# Side-chain swaps in a minibinder against a bacterial Big-1 domain protein

The target is a bacterial Big-1 domain-containing protein, possibly represented here by one domain. Its binding site comprises an exposed strand and neighbouring helices and loops. The 72-residue binder pairs its first strand with that strand and rests its helix alongside.

Target sequence: MIVVYDKRTNELVGVAMEVIDNGTSRQPTLEELYPDRDRSNLGFLHVKDSPKYALHPDRWQAKFDESGTPVGIERRPTPLRLYLATDAIDTDGDDLPELIADGQSKATITVEVKYARGDLFTEELTLNFKTTGGALSARRVTTNTGQATVELTSSLETVSVTVEVSAEGATSSSLGFEFMPRKQ

Starting binder: KKKKMKYIYFFINKKGGELFGYARATDEDGKVYEVIKKVEVDDDDDENDEKDKKLFLSTLIYLYYKLKKIIN

Predicted complex (target, then binder):
Amino acid sequence: MIVVYDKRTNELVGVAMEVIDNGTSRQPTLEELYPDRDRSNLGFLHVKDSPKYALHPDRWQAKFDESGTPVGIERRPTPLRLYLATDAIDTDGDDLPELIADGQSKATITVEVKYARGDLFTEELTLNFKTTGGALSARRVTTNTGQATVELTSSLETVSVTVEVSAEGATSSSLGFEFMPRKQ
Amino acid sequence: KKKKMKYIYFFINKKGGELFGYARATDEDGKVYEVIKKVEVDDDDDENDEKDKKLFLSTLIYLYYKLKKIIN
């Protein structure tokens, strides 16, 4: 069977087999399989017949040797999950934690890194943080025993902001906040 | 009148997050015949080679039978 993969991501696109009714056998070309698609980023390799590659393409990827030659199929790494929590509370019931818009109110944001199956990921992982408003104590933090923290400081604006965390090999995650005026 | 098929092949392709099986044939005049079937696969993470083999074979048999009907 032929397995087709995307050269940019190494992800499986599809699987082709050949059955001859009245003629000689040949493998279909990429042009025959994907006539309406840009094929410059498609690769292929021959593998032993295995229904799992055909039925579960999202679990598999192309494997390469040190020279960059495709040599087989391997299971795709499952992305890590990033779980955010904060000590800021939602006082008005709109599901967004609140800070006073005084430029000095602070929230602690804690990130916990887990495998998709729920186990804690205890190796060091570099996290990248972004915010749409306020100020973060750091943009890059390395986890210790599966956890890291940053501090968000409010601005003077009455605004909703989003803090996003990302890392290599993980699905990005975000947490929203509201900067509110001080009650009199 | 009997049509000669130059080439018959099957492929299973992921499109839009869903899985589709294809059977294609080309006759001696270059006309293409195609059958498409959506393939329903369980989201279960358990590997089950016998279940996969049965679904794969039944998909190919269905596609081939339908292809033969539209050619004849």

All structures and binding outcomes are computed predictions, not measurements. Each mutant is built from and compared with the reference, the best design so far. Swapped residues always belong to the binder.

## 1. Position 8

Valine goes in place of Ile8, which pairs backbones with target Val19 and touches Asp21. Once it is introduced, predicted binding is neither tighter nor weaker. Val8 pairs with target Ile20 instead, so preserved strand pairing may explain the tolerance.

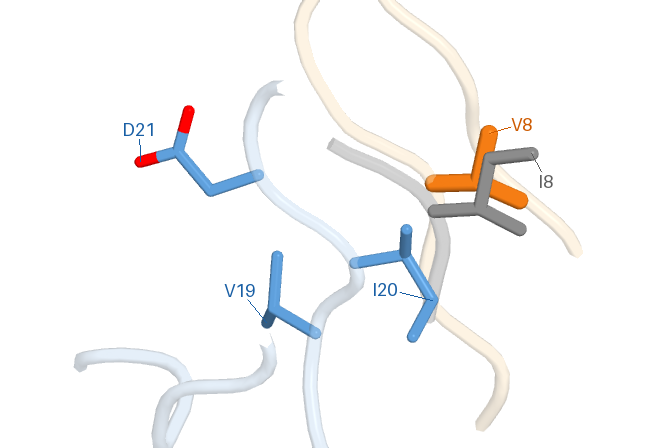
Valine (orange) in place of Ile8 (gray), with target Val19, Ile20 and Asp21 (blue). Here and below, any dashes link polar atoms that lie close in one sampled model; the discussion ignores those that don't recur across predictions.

## 2. Position 7

Leucine goes in place of Tyr7, which rests on target Arg26. Against the reference, modelled binding is equivalent. Leu7 meets target Asp21 instead, suggesting that the ring is dispensable.

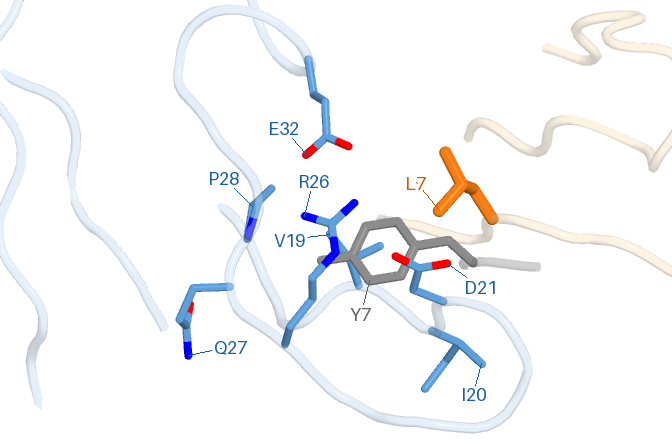
Leucine in place of Tyr7, with target Asp21 and Arg26.

## 3. Position 56

This mutant has tyrosine in place of Phe56, a helix residue against target Met17, Pro51 and Ala54. Its predicted binding strength holds steady. Tyr56 keeps these partners, reaches target Met1 and hydrogen-bonds to Asp49. Binder Arg24 loses its bond to target Leu33, perhaps offsetting the gain.

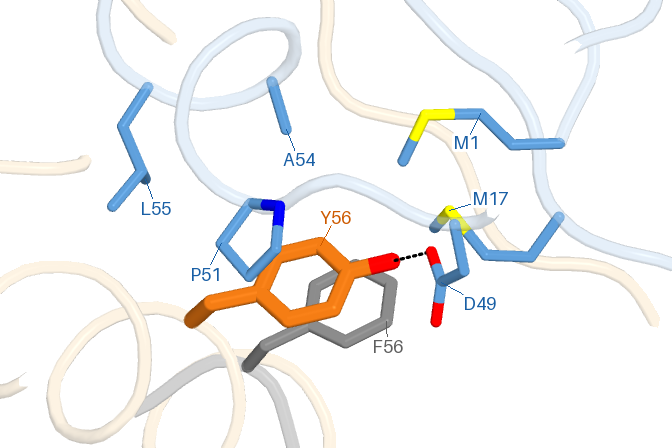
Tyrosine in place of Phe56, with target Met1, Met17, Asp49 and Pro51.

## 4. Position 55

Isoleucine goes in place of binder Leu55, which touches the target's own Leu55. The swap leaves an equally good predicted binder. The contact survives, apparently suited by either nonpolar isomer.

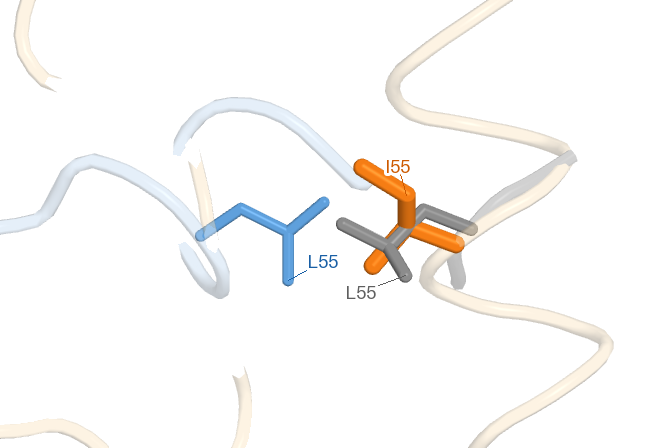
Isoleucine in place of binder Leu55, with target Leu55.

## 5. Position 7

Tryptophan in place of Tyr7 enlarges the ring lying on target Arg26. It renders the modelled binder no more or less sticky. Trp7 retains that contact and adds target Asp21, but extra bulk beside these charged residues seems to earn little.

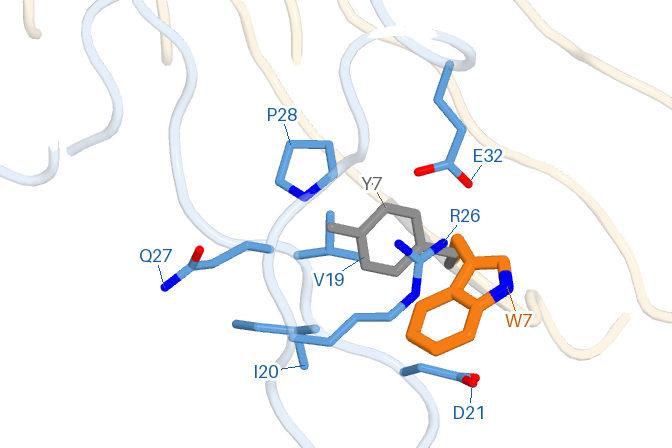
Tryptophan in place of Tyr7, with target Asp21 and Arg26.

## 6. Positions 7 and 64

Asparagine goes in place of Tyr7, which touches target Arg26, and isoleucine in place of Tyr64, which hydrogen-bonds to target Asp21. With both introduced, predicted affinity is about the same. Asn7 meets target Val19, while Ile64 has no lasting partner. Binder Tyr9 leaves target Leu33 and shifts its bond from the backbone of Glu32 to the side chain. Neither replaced tyrosine appears essential.

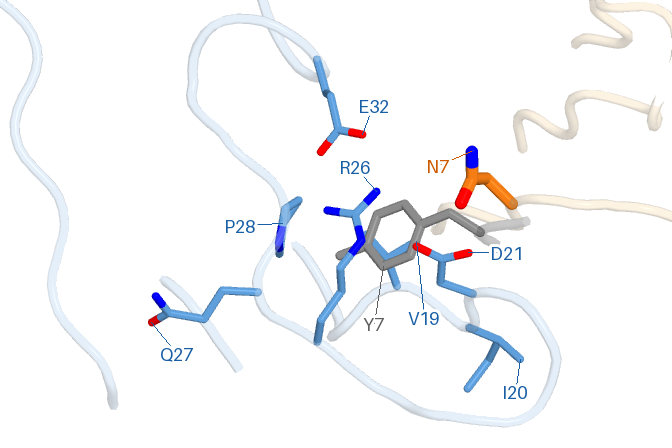
Asparagine in place of Tyr7, with target Val19, Asp21 and Arg26.

## 7. Positions 12 and 45

Phenylalanine goes in place of Ile12, which pairs backbones with target Val15 and touches Ala54. Glutamate goes in place of loop residue Asp45, which grazes target Arg59. Modelled binding is judged better, and this mutant becomes the reference.

Phe12 keeps both contacts and adds target Met17, while binder Phe11 gains target Gly14 and Val15. Glu45 only brushes target Arg59 and Arg75. Fuller nonpolar packing by the ring is the likelier cause, although neither swap is tested alone.

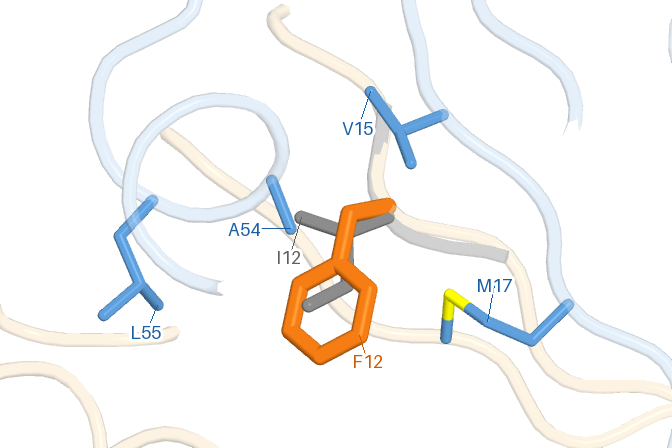
Phenylalanine in place of Ile12, with target Val15, Met17 and Ala54.

## 8. Positions 8 and 24

Glutamate goes in place of Ile8, which now only skims target Glu18, Val19 and Ile20. Isoleucine goes in place of Arg24, which hydrogen-bonds to the backbone of target Glu32 and Leu33. Predicted binding strength falls sharply.

Glu8 forms a salt bridge with target Arg26 but lies near the like charges of Glu18 and Glu32. Ile24, whose side chain cannot donate hydrogen bonds, loses contact. The binder shifts, detaching its Tyr9 from target Glu32 and Leu33 and unpairing its Phe10 from target Met17. Repulsion and lost bonds may both contribute.

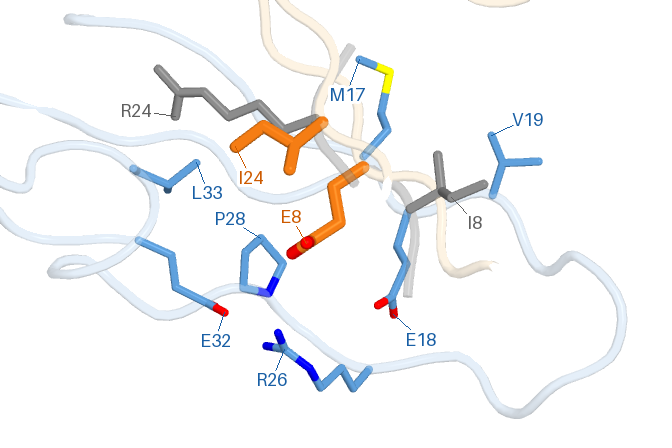
Glutamate in place of Ile8 and isoleucine in place of Arg24, with target Glu18, Arg26, Glu32 and Leu33.

## 9. Positions 53 and 60

The helix takes methionine in place of both Lys53, which grazes target Pro51, and Leu60, which now lacks a steady partner. The swaps leave predicted affinity much as it is. Met53 settles against target Pro51 and Met60 brushes target Met17, contacts probably too peripheral to matter.

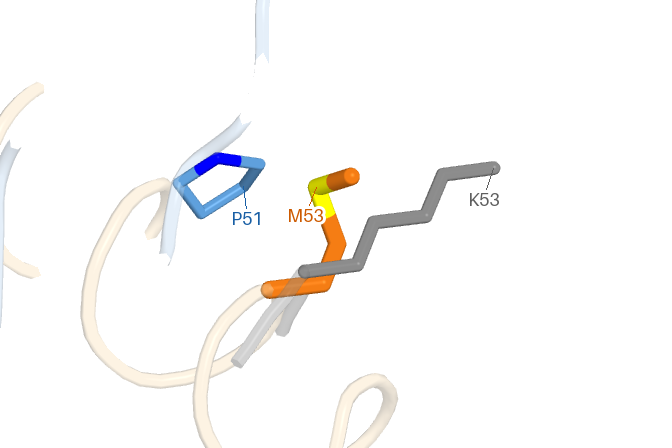
Methionine in place of Lys53, with target Pro51.

## 10. Positions 11 and 55

Leucine goes in place of Phe11, which covers target Gly14, Val15, Ala16, Leu33 and Tyr34. Phenylalanine goes in place of binder Leu55, which touches target Leu55. The modelled binder is about as sticky as the reference. Leu11 retains only target Ala16, while binder Phe55 and Phe56 both contact target Leu55. Either the helix compensates or the lost packing matters little.

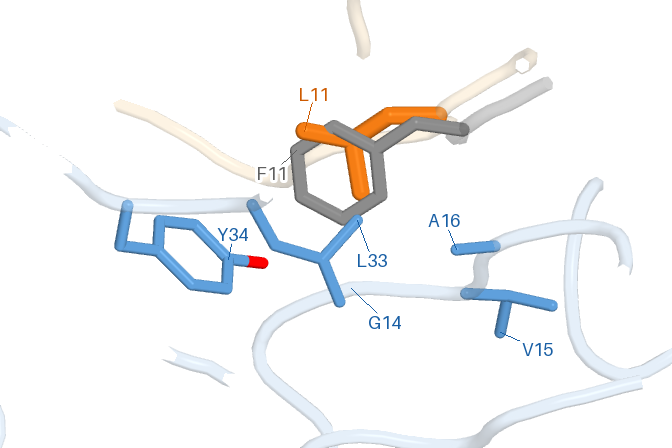
Leucine in place of Phe11, with target Ala16, Leu33 and Tyr34.

## 11. Positions 12 and 19

Methionine goes in place of Phe12, which lies on target Met17 and Ala54, and of Leu19, which lies on target Leu55 and Pro57. Once both are introduced, predicted binding is weaker.

Met19 keeps its partners. Met12 stays paired with target Val15 but trades Met17 for Leu55, and binder Phe11 loses target Gly14, Val15 and Tyr34. A flexible chain may fill position 12 less well than a ring, though the second swap could contribute.

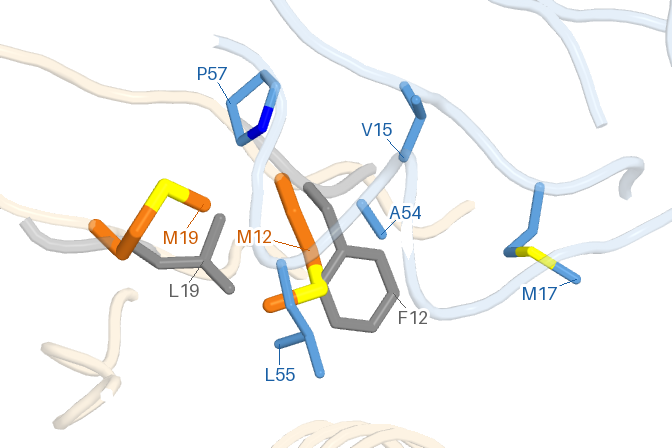
Methionine in place of Phe12 and Leu19, with target Met17, Ala54, Leu55 and Pro57.

## 12. Positions 11 and 13

Tryptophan goes in place of Phe11, which spans target Gly14 to Ala16, Leu33 and Tyr34. Leucine goes in place of Asn13, which hydrogen-bonds to target Tyr34. Modelled binding is judged worse than the reference's.

Trp11 retains only target Ala16, and Leu13 loses the hydrogen bond. Binder Tyr9 and Lys14 leave target Leu33 and Pro57, respectively. Since Leu11 sheds the same packing without a net penalty, the missing bond or tryptophan's bulk is the likelier cause.

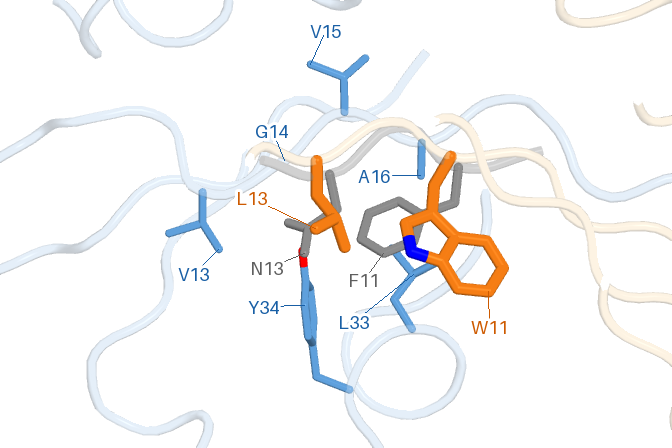
Tryptophan in place of Phe11 and leucine in place of Asn13, with target Ala16, Leu33 and Tyr34.

## 13. Position 52

Asparagine goes in place of Asp52, which touches target Leu55 and hydrogen-bonds to His56. Predicted binding strength persists. Asn52 keeps both contacts and adds target Lys52, while the nearby binder loop rearranges its hold on target Arg59. The negative charge seems unnecessary.

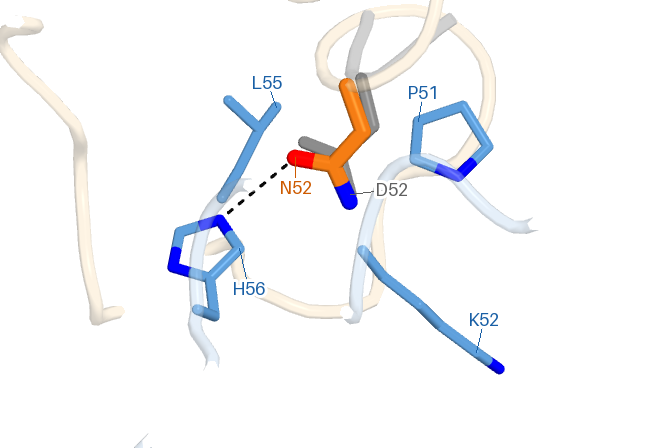
Asparagine in place of Asp52, with target Lys52, Leu55 and His56.

## 14. Position 9

Methionine goes in place of Tyr9, which touches target Leu33 and hydrogen-bonds to the backbone of Glu32. The swap yields a stronger predicted binder, which becomes the reference.

Met9 nestles among target Val19, Pro28 and Leu33. Binder Phe12 gains packing against target Val15, although binder Phe11 loses target Gly14, Val15 and Tyr34. A flexible, nonpolar chain plausibly fits this hydrophobic patch well enough to outweigh the lost hydrogen bond.

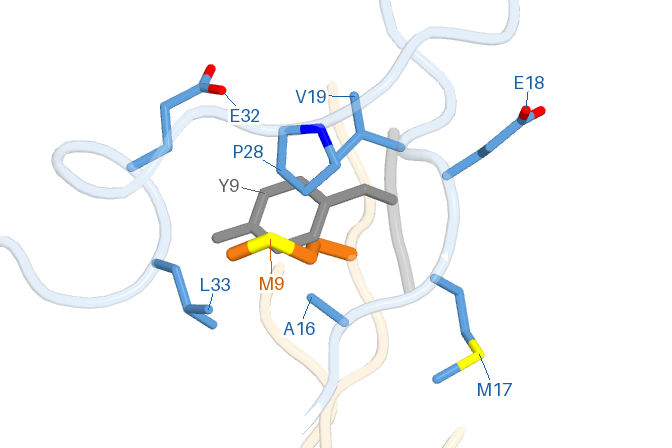
Methionine in place of Tyr9, with target Val19, Pro28, Glu32 and Leu33.

## 15. Positions 7 and 8

Leucine goes in place of Tyr7, now against target Val19, Asp21 and Glu32, and of Ile8, now paired with and resting on target Ile20. This renders the modelled binder no more or less sticky. Leu7 loses only target Glu32 and Leu8 preserves its contacts, which may explain the tolerance. Binder Arg24 again loses its bond to target Leu33.

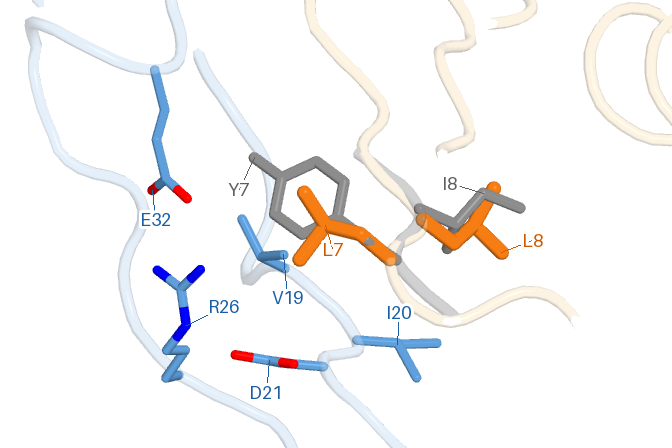
Leucine in place of Tyr7 and Ile8, with target Val19, Ile20, Asp21 and Glu32.

## 16. Positions 6 and 41

Threonine goes in place of Lys6, which pairs backbones with target Asn22. Phenylalanine goes in place of loop residue Val41, which touches target Leu55 and His56. With both introduced, predicted binding is weaker.

Thr6 hydrogen-bonds to target Asp21 instead, and Phe41 gains no partners. Binder Tyr7 and Asp44 lose target Asp21 and Arg59, respectively. Frayed strand pairing or a crowded loop could be responsible.

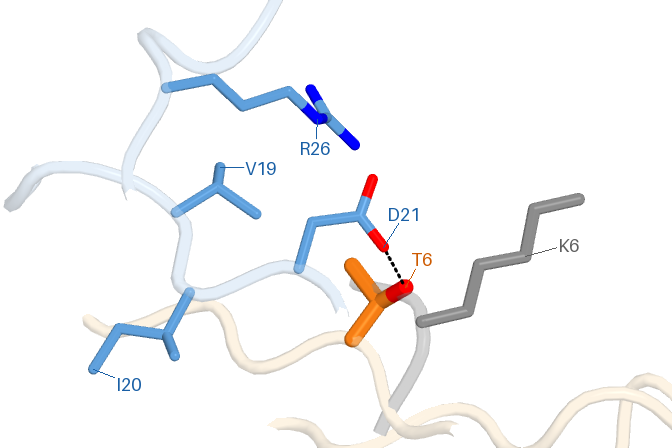
Threonine in place of Lys6, with the old binder overlaid on the new pose beside target Val19, Ile20, Asp21 and Arg26.

## What the predictions favor

The best design is mutant 14, carrying Met9, Phe12 and Glu45. It is predicted to bind far better than the starting design, with a confidently modelled interface.

Final binder: KKKKMKYIMFFFNKKGGELFGYARATDEDGKVYEVIKKVEVDDDEDENDEKDKKLFLSTLIYLYYKLKKIIN

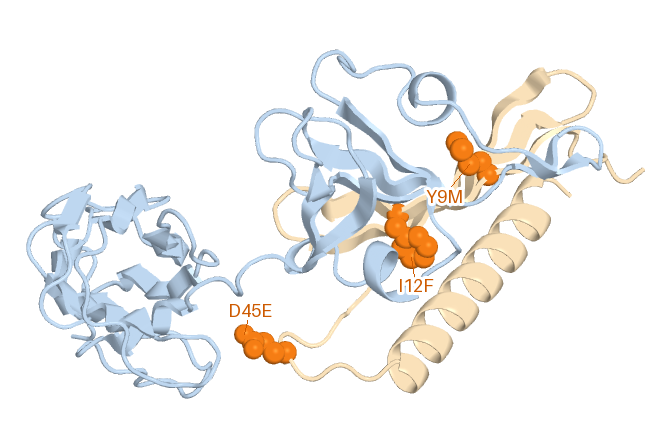
The final complex, with target pale blue, binder pale orange and side chains differing from the start as orange spheres.

The predictions favor continuous backbone pairing through binder positions 6, 8, 10, 12 and 14, with nonpolar packing along that strand. Position 9 suits methionine against target Val19, Pro28 and Leu33, and position 12 probably prefers an aromatic ring beside target Val15 and Ala54. Hydrophobic binder residues 19, 41, 55 and 56 cover the patch around target Leu55. Binder Asn13 and Arg24 supply hydrogen bonds that seem worth keeping, while position 7 accepts varied side chains and position 52 either acid or amide.

The unfavorable changes all come in pairs, so blame is tentative. The predictions argue against an acid at position 8, methionine at 12 and 19, nonpolar replacements at 13 or 24, threonine at 6, and extra bulk at 11 or 41.